The starting design was a 112-residue nanobody (VHH) that sat against a largely helical face of the target, a phage tail assembly chaperone from Nitrosomonadaceae (possibly a single domain of it). All structures and binding effects here are model predictions, and experiments might show otherwise.

Target sequence: MTQPKLKITPNPTFQGEVPIGGHGEAEPLVLQITFRHMGKKAARAWLVGMEGSERPAADTLLEIVSGVQDESGVEIPASAAVFEELMDNYPQPFADIVTAWSDFLTGARQKN

Starting design: EVQLVESGGGLVQAGGSLRLSCVASGIGASVNLMAWYRQPPGNERDWVATIAGTLKEYADSVKGRFTVSRDNAKNTLYLQMNSLEPEDTATYYCWDLVNKIWGQGTLVTVSS

Here is the predicted structure of the unmutated complex.
């Protein structure tokens, strides 16, 4: 009998809701984001690897985000243009997305 | 413009403790995605710790002795340093991974 192997490698992506902080007391924009999975050791190395990096923030986000749902709920592939527009219109979308990703990986936030 | 100001440095005896603060100010300032570095006299700047949301990582030389934390209401990053050793003597800098900005540093001197 072939015993099912323990699946210790999760799916290659996961989804979660990410509140993007707006200005003042406005309700945040809540995005549904598809993230690339990464083990916590790899995630810590990725964070350390950003130290001193001159890479654009949009390109850095593409290393961990593969998709975003638009306002109609349709999944679209992530792109530098999407992230550049977010960063132009909102105070801290880069930090909001990376910290949400971190919280999903540690279990501090619930994935979808 | 984002600015970072470190404080809390000083002279402390070996075995002692010290808490450093880094206050972030300006439009776009936050402390959700931050790092601590240190520069020993006559040496290069060395990574100490990174915090991203709930994910934290430390250099091996400080693991178990140093703790990074933050208070978002005050836009302040902290570094709690316990069991200090003379080799911890350095100027400590906070680093904003989003805006790619250094603080001006705070000097910690650990005497034997």
């Amino acid at each position: 009998m072939t015993q099912p192997k323990l699946k210790i490698t999760p799916n290659p992506t996961f989804q979660g809701e990410v509140p993007i902080g707006g200005h003042g007391e406005a309700e945040p924009l809540v995005l549904q984001i598809t993230f690339r999975h990464m083990g916590k050791k790899a995630a810590r190395a990725w964070l350390v690897g950003m130290e001193g990096s001159e890479r654009p923030a949009a390109d850095t986000l593409l290393e961990i985000v593969s998709g975003v749902q638009d306002e109609s709920g349709v999944e679209i592939p992530a792109s530098a243009a999407v992230f550049e527009e977010l960063m132009d219109n909102y105070p801290q979308p880069f930090a909001d997305i990376v910290t949400a990703w971190s919280d999903f990986l540690t279990g501090a936030r619930q994935k979808n | 413009e984002v600015q970072l100001v470190e404080s809390g440095g000083g002279l402390v005896q070996a075995g002692g403790s010290l808490r450093l603060s880094c206050v972030a100010s300006g439009i776009g300032a936050s402390v959700n995605l931050m790092a601590w570095y240190r520069q020993p006299p006559g040496n290069e700047r060395d990574w100490v710790a990174t915090i991203a949301g709930t994910l934290k990582e430390y250099a091996d030389s400080v693991k178990g002795r140093f703790t990074v934390s933050r208070d978002n209401a005050k836009n302040t990053l902290y570094l709690q340093m316990n069991s200090l050793e003379p080799e911890d003597t350095a100027t400590y800098y906070c680093w904003d991974l989003v805006n790619k900005i250094w603080g001006q540093g705070t000097l910690v001197t650990v005497s034997s």

Residues are numbered sequentially along each chain, not by an antibody scheme. In the binder's CDR2, T54 hydrogen-bonded to target D103 and T106, L55 lay against target R44, S102 and T106, A52 against target L47, and E57 against target R44. In CDR1, G28 and S30 hydrogen-bonded to target Q92, while L33 covered target M50, F94 and V98. Binder Y37, W47, T50 and L97 surrounded target E51, and binder V98 in CDR3 rested on target A95.

Round 1 made the substitution K56->I, which was predicted to give a better binder. This CDR2 position only grazed target R44, both before and after. Removing a positive charge near an arginine may have helped, but the contacts did not explain the gain. I56 was carried forward.

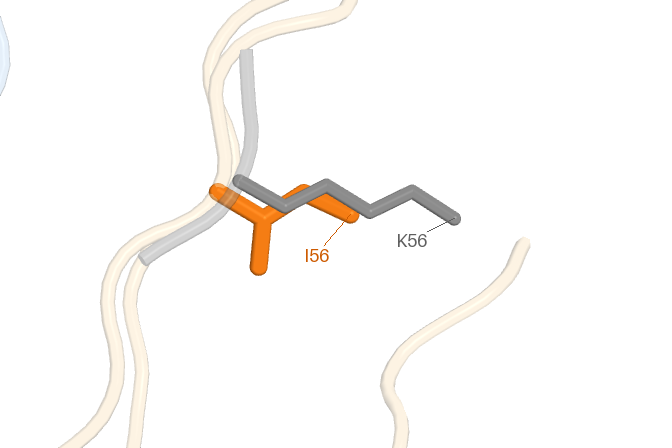
K56->I, with no target residue near enough to draw; close-ups show the old side chain in gray, the new one in orange and target residues in blue. Only one of the repeated predictions is pictured each time, with dashes for its possible hydrogen bonds; only those that persist from model to model count as bonds in the text.

In round 2, G53->M + V98->I appeared strongly detrimental to predicted binding, and no reliable pose emerged. Binder G53 in CDR2 had sat just off target T99, S102 and D103, and binder V98 had contacted target F94 and A95. A long methionine may not have fitted where glycine lay, although the two substitutions could not be separated.

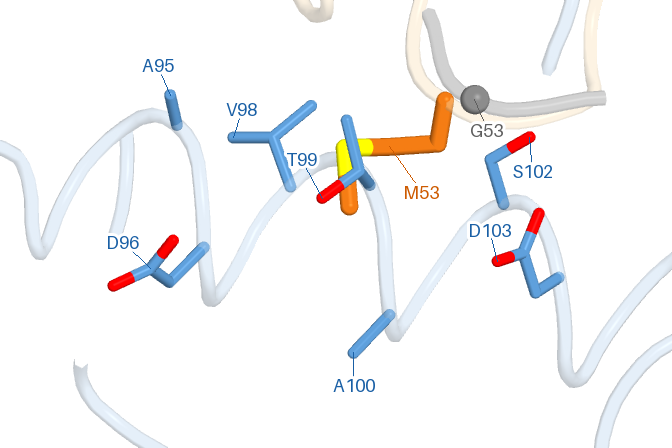
G53->M laid onto the earlier design's pose, with target residues including T99, S102 and D103.

Round 3 checked L97->W in silico, and it looked like a downgrade. The CDR3 leucine had touched target E51; the indole added a hydrogen bond to it and reached target M50. Binder L55 and V98 also gained contacts, but binder K100 lost its hydrogen bond to the backbone of target S53. A broader interface was thus not necessarily a better one.

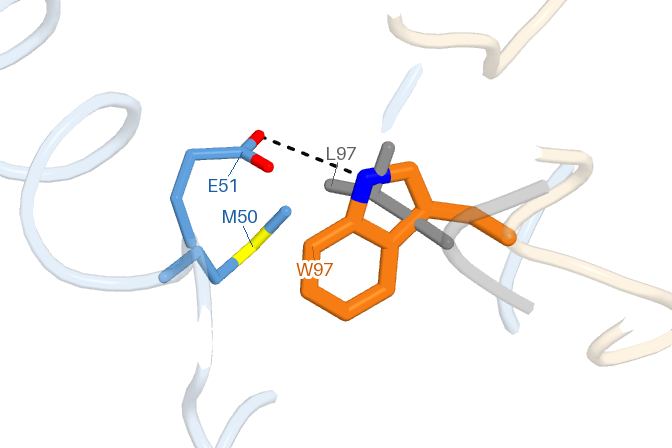
L97->W beside target M50 and E51.

Relative to the best design so far, S30->L + T54->L in round 4 seemed to strongly disfavor complex formation, and the model could not place the binder with confidence. Both substitutions removed hydrogen-bonding hydroxyls: binder S30 had bonded to target Q92, and binder T54 to target D103 and T106. Leucine cannot replace such bonds, and either change could have been responsible.

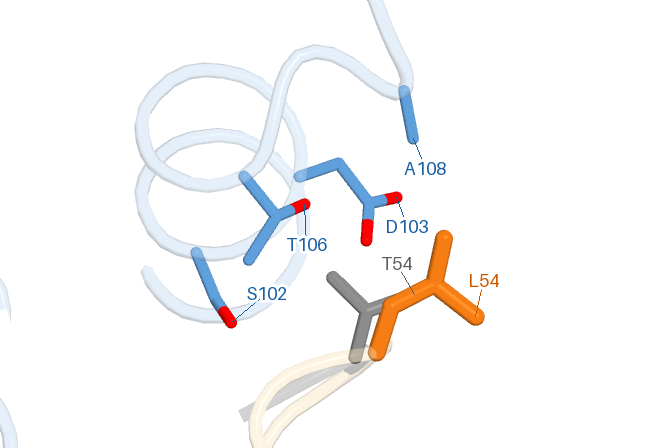
T54->L among target S102, D103, T106 and A108.

Round 5 examined T50->S + L97->F, and predicted binding was diminished. Binder T50 had hydrogen-bonded to target E51, whereas the serine lay against target L47 instead. The phenylalanine touched both target M50 and E51, while binder L55 lost its backbone hydrogen bond to target S102. The added packing may not have made up for the lost polar contacts.

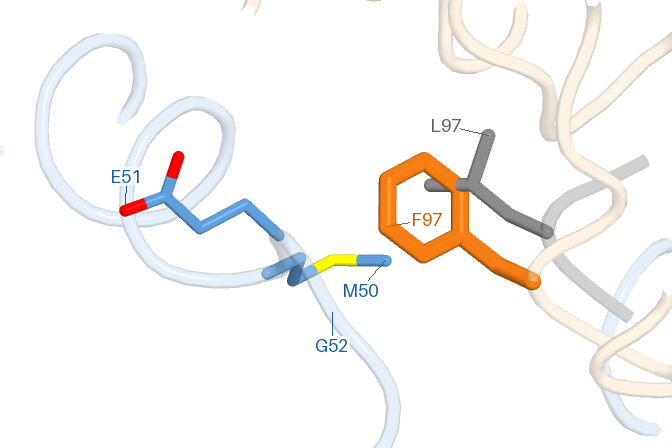
L97->F beside target M50, E51 and G52.

Round 6 introduced T54->V alone: by prediction, a much worse binder. Valine has nearly the shape of threonine, with a methyl in place of the hydroxyl. It packed against target T106 and A108, but the side-chain hydrogen bonds to target D103 and T106 disappeared, as did the backbone bonds from binder positions 54 and 55 to target S102. A nonpolar group appeared poorly suited to this polar spot.

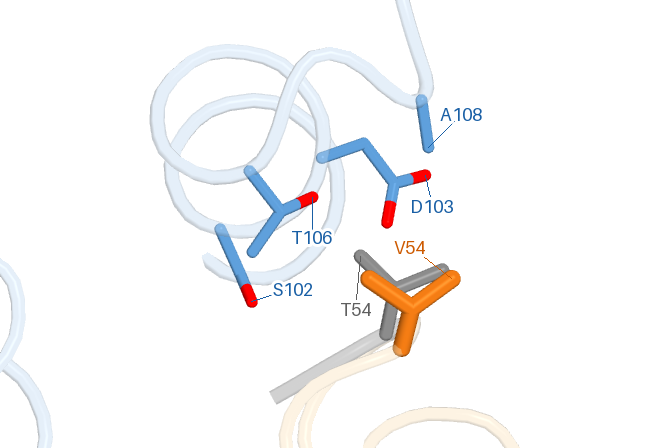
T54->V among target S102, D103, T106 and A108.

In round 7, L33->F appeared highly detrimental to modelled binding and left no dependable pose. The CDR1 leucine had occupied a hydrophobic patch formed by target F94, A95 and V98. Phenylalanine is also hydrophobic, so its larger, rigid ring was the likely difficulty.

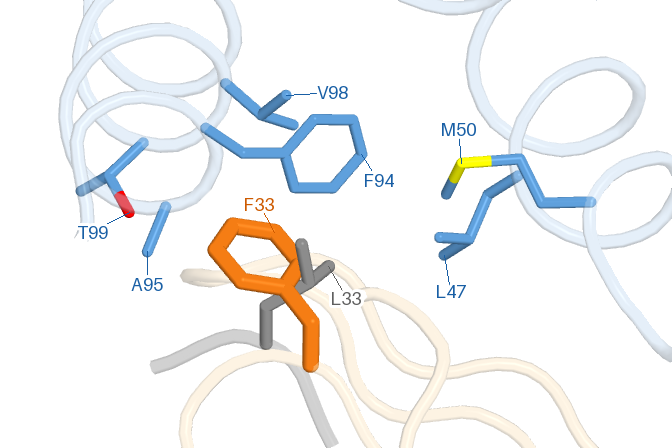
L33->F among target L47, M50, F94, A95, V98 and T99.

When N99->R was checked in silico in round 8, it looked like an upgrade. Both side chains at this CDR3 position made only marginal contact with target Q92, and binder K100 lost its hydrogen bond to the backbone of target S53. The contacts offered no reason for the improvement. R99 joined I56 in the best design so far.

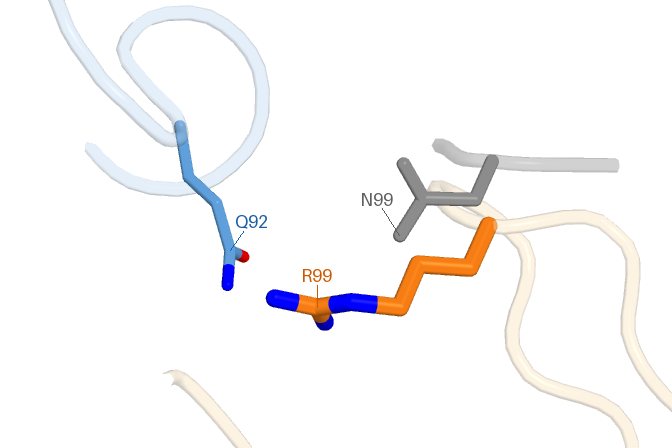
N99->R near target Q92.

Against that design, T54->G + V98->A in round 9 seemed to leave predicted complex formation about unchanged. Glycine gave up the threonine's side-chain interactions but kept the backbone hydrogen bonds to target S102 and D103, while alanine largely withdrew from target A95. Binder E57 gained a salt bridge with target R44, binder L55 reached target A43, and binder L97 left target E51. The hydroxyl at position 54 was therefore dispensable in this combination, possibly because the backbone stayed anchored. Neither substitution was retained.

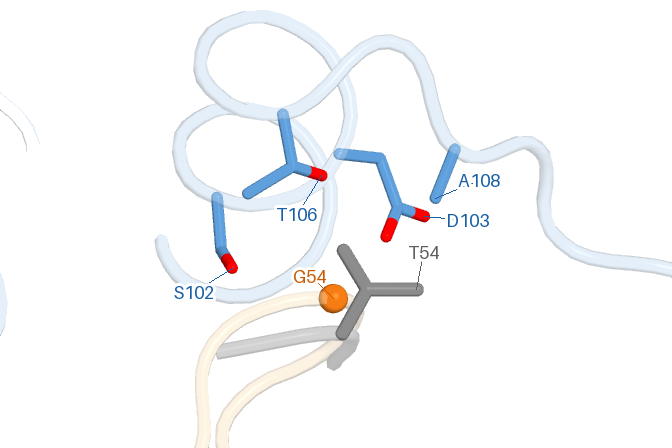
T54->G among target S102, D103, T106 and A108.

Round 10 examined T54->V again, now alongside R99, and predicted binding was greatly diminished. Valine pressed against target D103, T106 and A108 without the hydroxyl's hydrogen bonds, and the backbone bond to target S102 was lost. Gains elsewhere, including a salt bridge from binder E57 to target R44, did not compensate. Set beside the glycine result, this suggested that covering the carboxylate of D103 with a nonpolar side chain cost more than leaving the space empty.

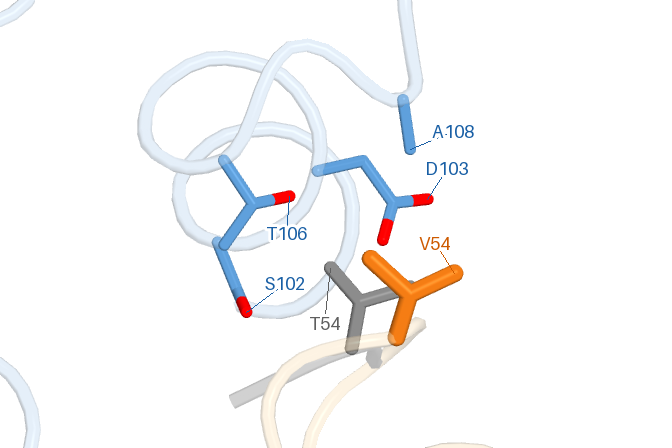
T54->V in the R99-containing design, with target S102, D103, T106 and A108.

Round 11 made G53->R + L55->T, giving what was expected to be a much worse binder, with no trustworthy pose. Binder L55 had packed against target R44, W101, S102 and T106, a spread that the shorter threonine would struggle to cover. Arginine also placed a long side chain where glycine had lain near target T99, S102 and D103. Lost packing, crowding or both may have contributed.

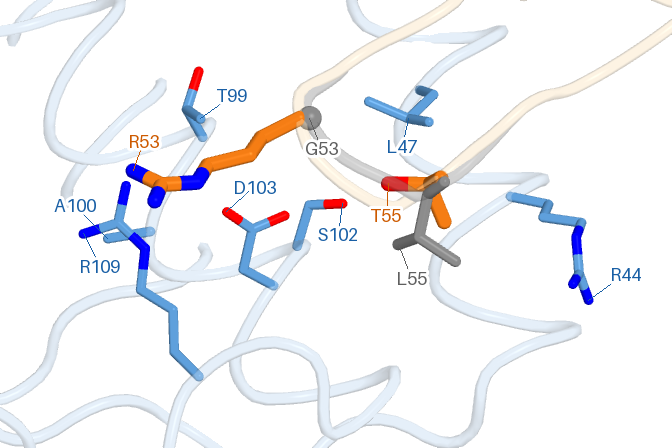
G53->R + L55->T laid onto the earlier design's pose, with target residues including R44, L47, S102 and D103.

In round 12, G53->S + E57->F appeared highly beneficial to predicted binding. Where glycine had made little contact, the small serine packed against target T99 and hydrogen-bonded to target D103. Binder E57 had touched target R44 and V48; the phenylalanine spread over target K40, A43, R44 and L47. Lysine and arginine have long aliphatic stems, so even this basic stretch of helix could offer a ring a nonpolar surface.

Elsewhere, binder N32 exchanged packing for a hydrogen bond with target T99, and binder W47 and W95 reached target R44 and M50, respectively. Binder G28 lost its bond to target Q92, and binder L33 left target F94. Both substitutions were carried forward, with their separate contributions unresolved.

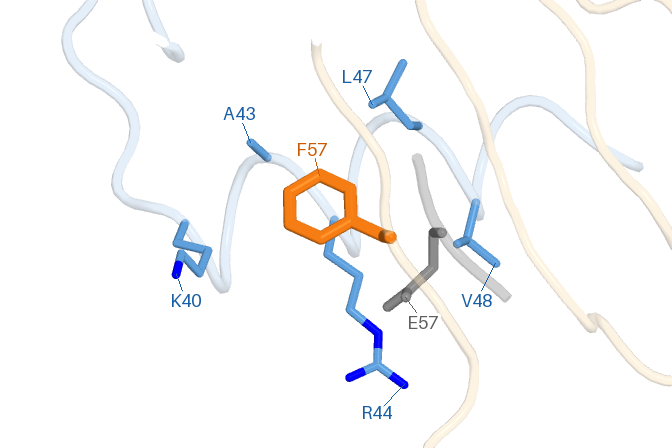
E57->F against target K40, A43, R44, L47 and V48.

Round 13 checked S53->R + F57->Y in silico, and the pair looked like a large downgrade. The arginine formed a salt bridge with target D103, but neighboring binder T54 lost its backbone bond to that residue, and binder N32 its bond to target T99. Tyrosine hydrogen-bonded to the backbone of target K40 and stayed on R44 and L47, but no longer packed against K40 or A43. The new polar contacts may have come at the expense of fit, though neither substitution was isolated.

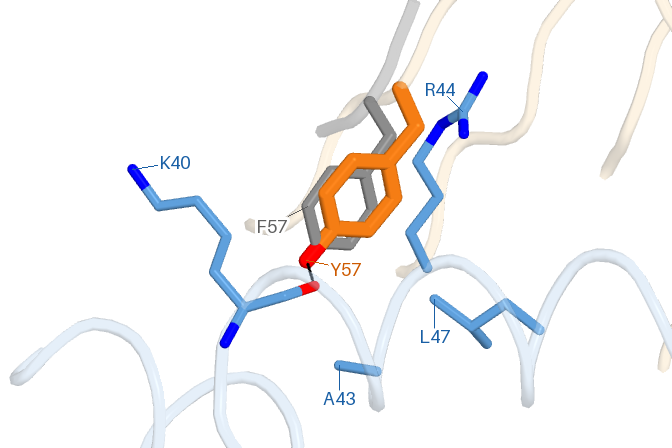
F57->Y against target K40, A43, R44 and L47.

Relative to the best design so far, F57->L in round 14 seemed to disfavor the modelled complex. Leucine touched only target R44, losing K40, A43 and L47, and binder T50 also lost contact with target L47. This single substitution indicated that hydrophobicity alone was insufficient, and that the reach of the flat ring probably mattered.

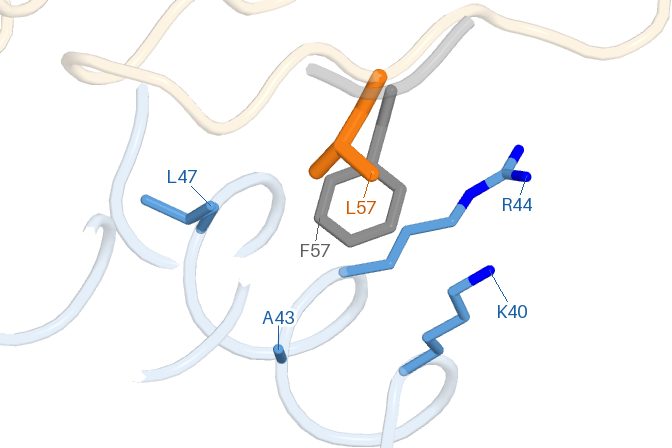
F57->L against target K40, A43, R44 and L47.

Round 15 examined A52->N, and predicted binding was sharply diminished, with no credible pose remaining. The CDR2 alanine had rested against target L47. A larger, polar amide probably suited neither the available space nor that nonpolar neighbor.

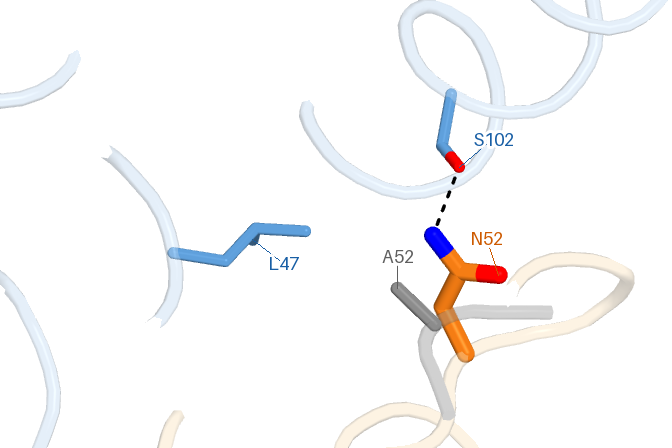
A52->N beside target L47 and S102.

Round 16 introduced L97->Y, probably a neutral change according to the model. The leucine now only brushed target L47 and M50, whereas tyrosine packed against both and hydrogen-bonded to the backbone of L47. Binder V98 meanwhile lost contact with target F94, which may have offset the gain. L97 was retained.

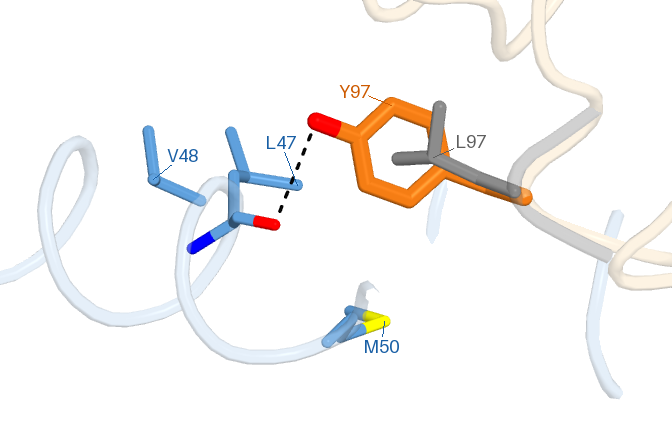
L97->Y beside target L47, V48 and M50.

The best design overall was that of round 12, carrying G53->S + K56->I + E57->F + N99->R. It was predicted to bind far better than the starting design, and its interface was modelled with confidence.

Final design: EVQLVESGGGLVQAGGSLRLSCVASGIGASVNLMAWYRQPPGNERDWVATIASTLIFYADSVKGRFTVSRDNAKNTLYLQMNSLEPEDTATYYCWDLVRKIWGQGTLVTVSS

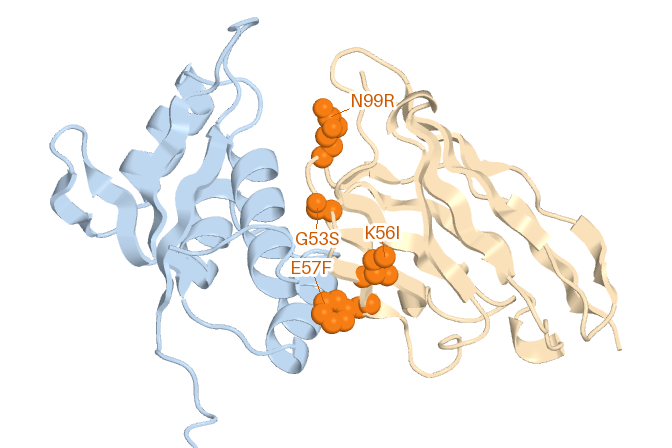
The whole final complex, with the target in pale blue, the binder in pale orange and the side chains that differ from the start as orange spheres.

For this target, the predictions favored an interface centered on the binder's CDR2. They favored alanine at 52 against target L47, a small residue such as serine at 53 beside target D103, and threonine at 54 bonding to target D103 and T106. Leucine at 55 covered target S102 and T106, and phenylalanine at 57 spanned target K40, A43, R44 and L47. Outside that loop, binder L33 and V98 supplied aliphatic packing around target F94, A95 and V98. Binder Y37, W95 and W102 lay against target E51, and binder D60 formed a salt bridge with target R44, though these were never varied. Binder I56 and R99 were preferred without an evident structural cause.

The predictions argued against a nonpolar branched side chain at binder position 54, phenylalanine at 33, asparagine at 52 and leucine at 57. Long side chains at 53 appeared only in much poorer designs, always with a second substitution, and aromatic residues at 97 brought no benefit. Overall, the favored binder kept small or polar residues where CDR2 met target D103 and placed a broad nonpolar ring on the helix bearing target R44.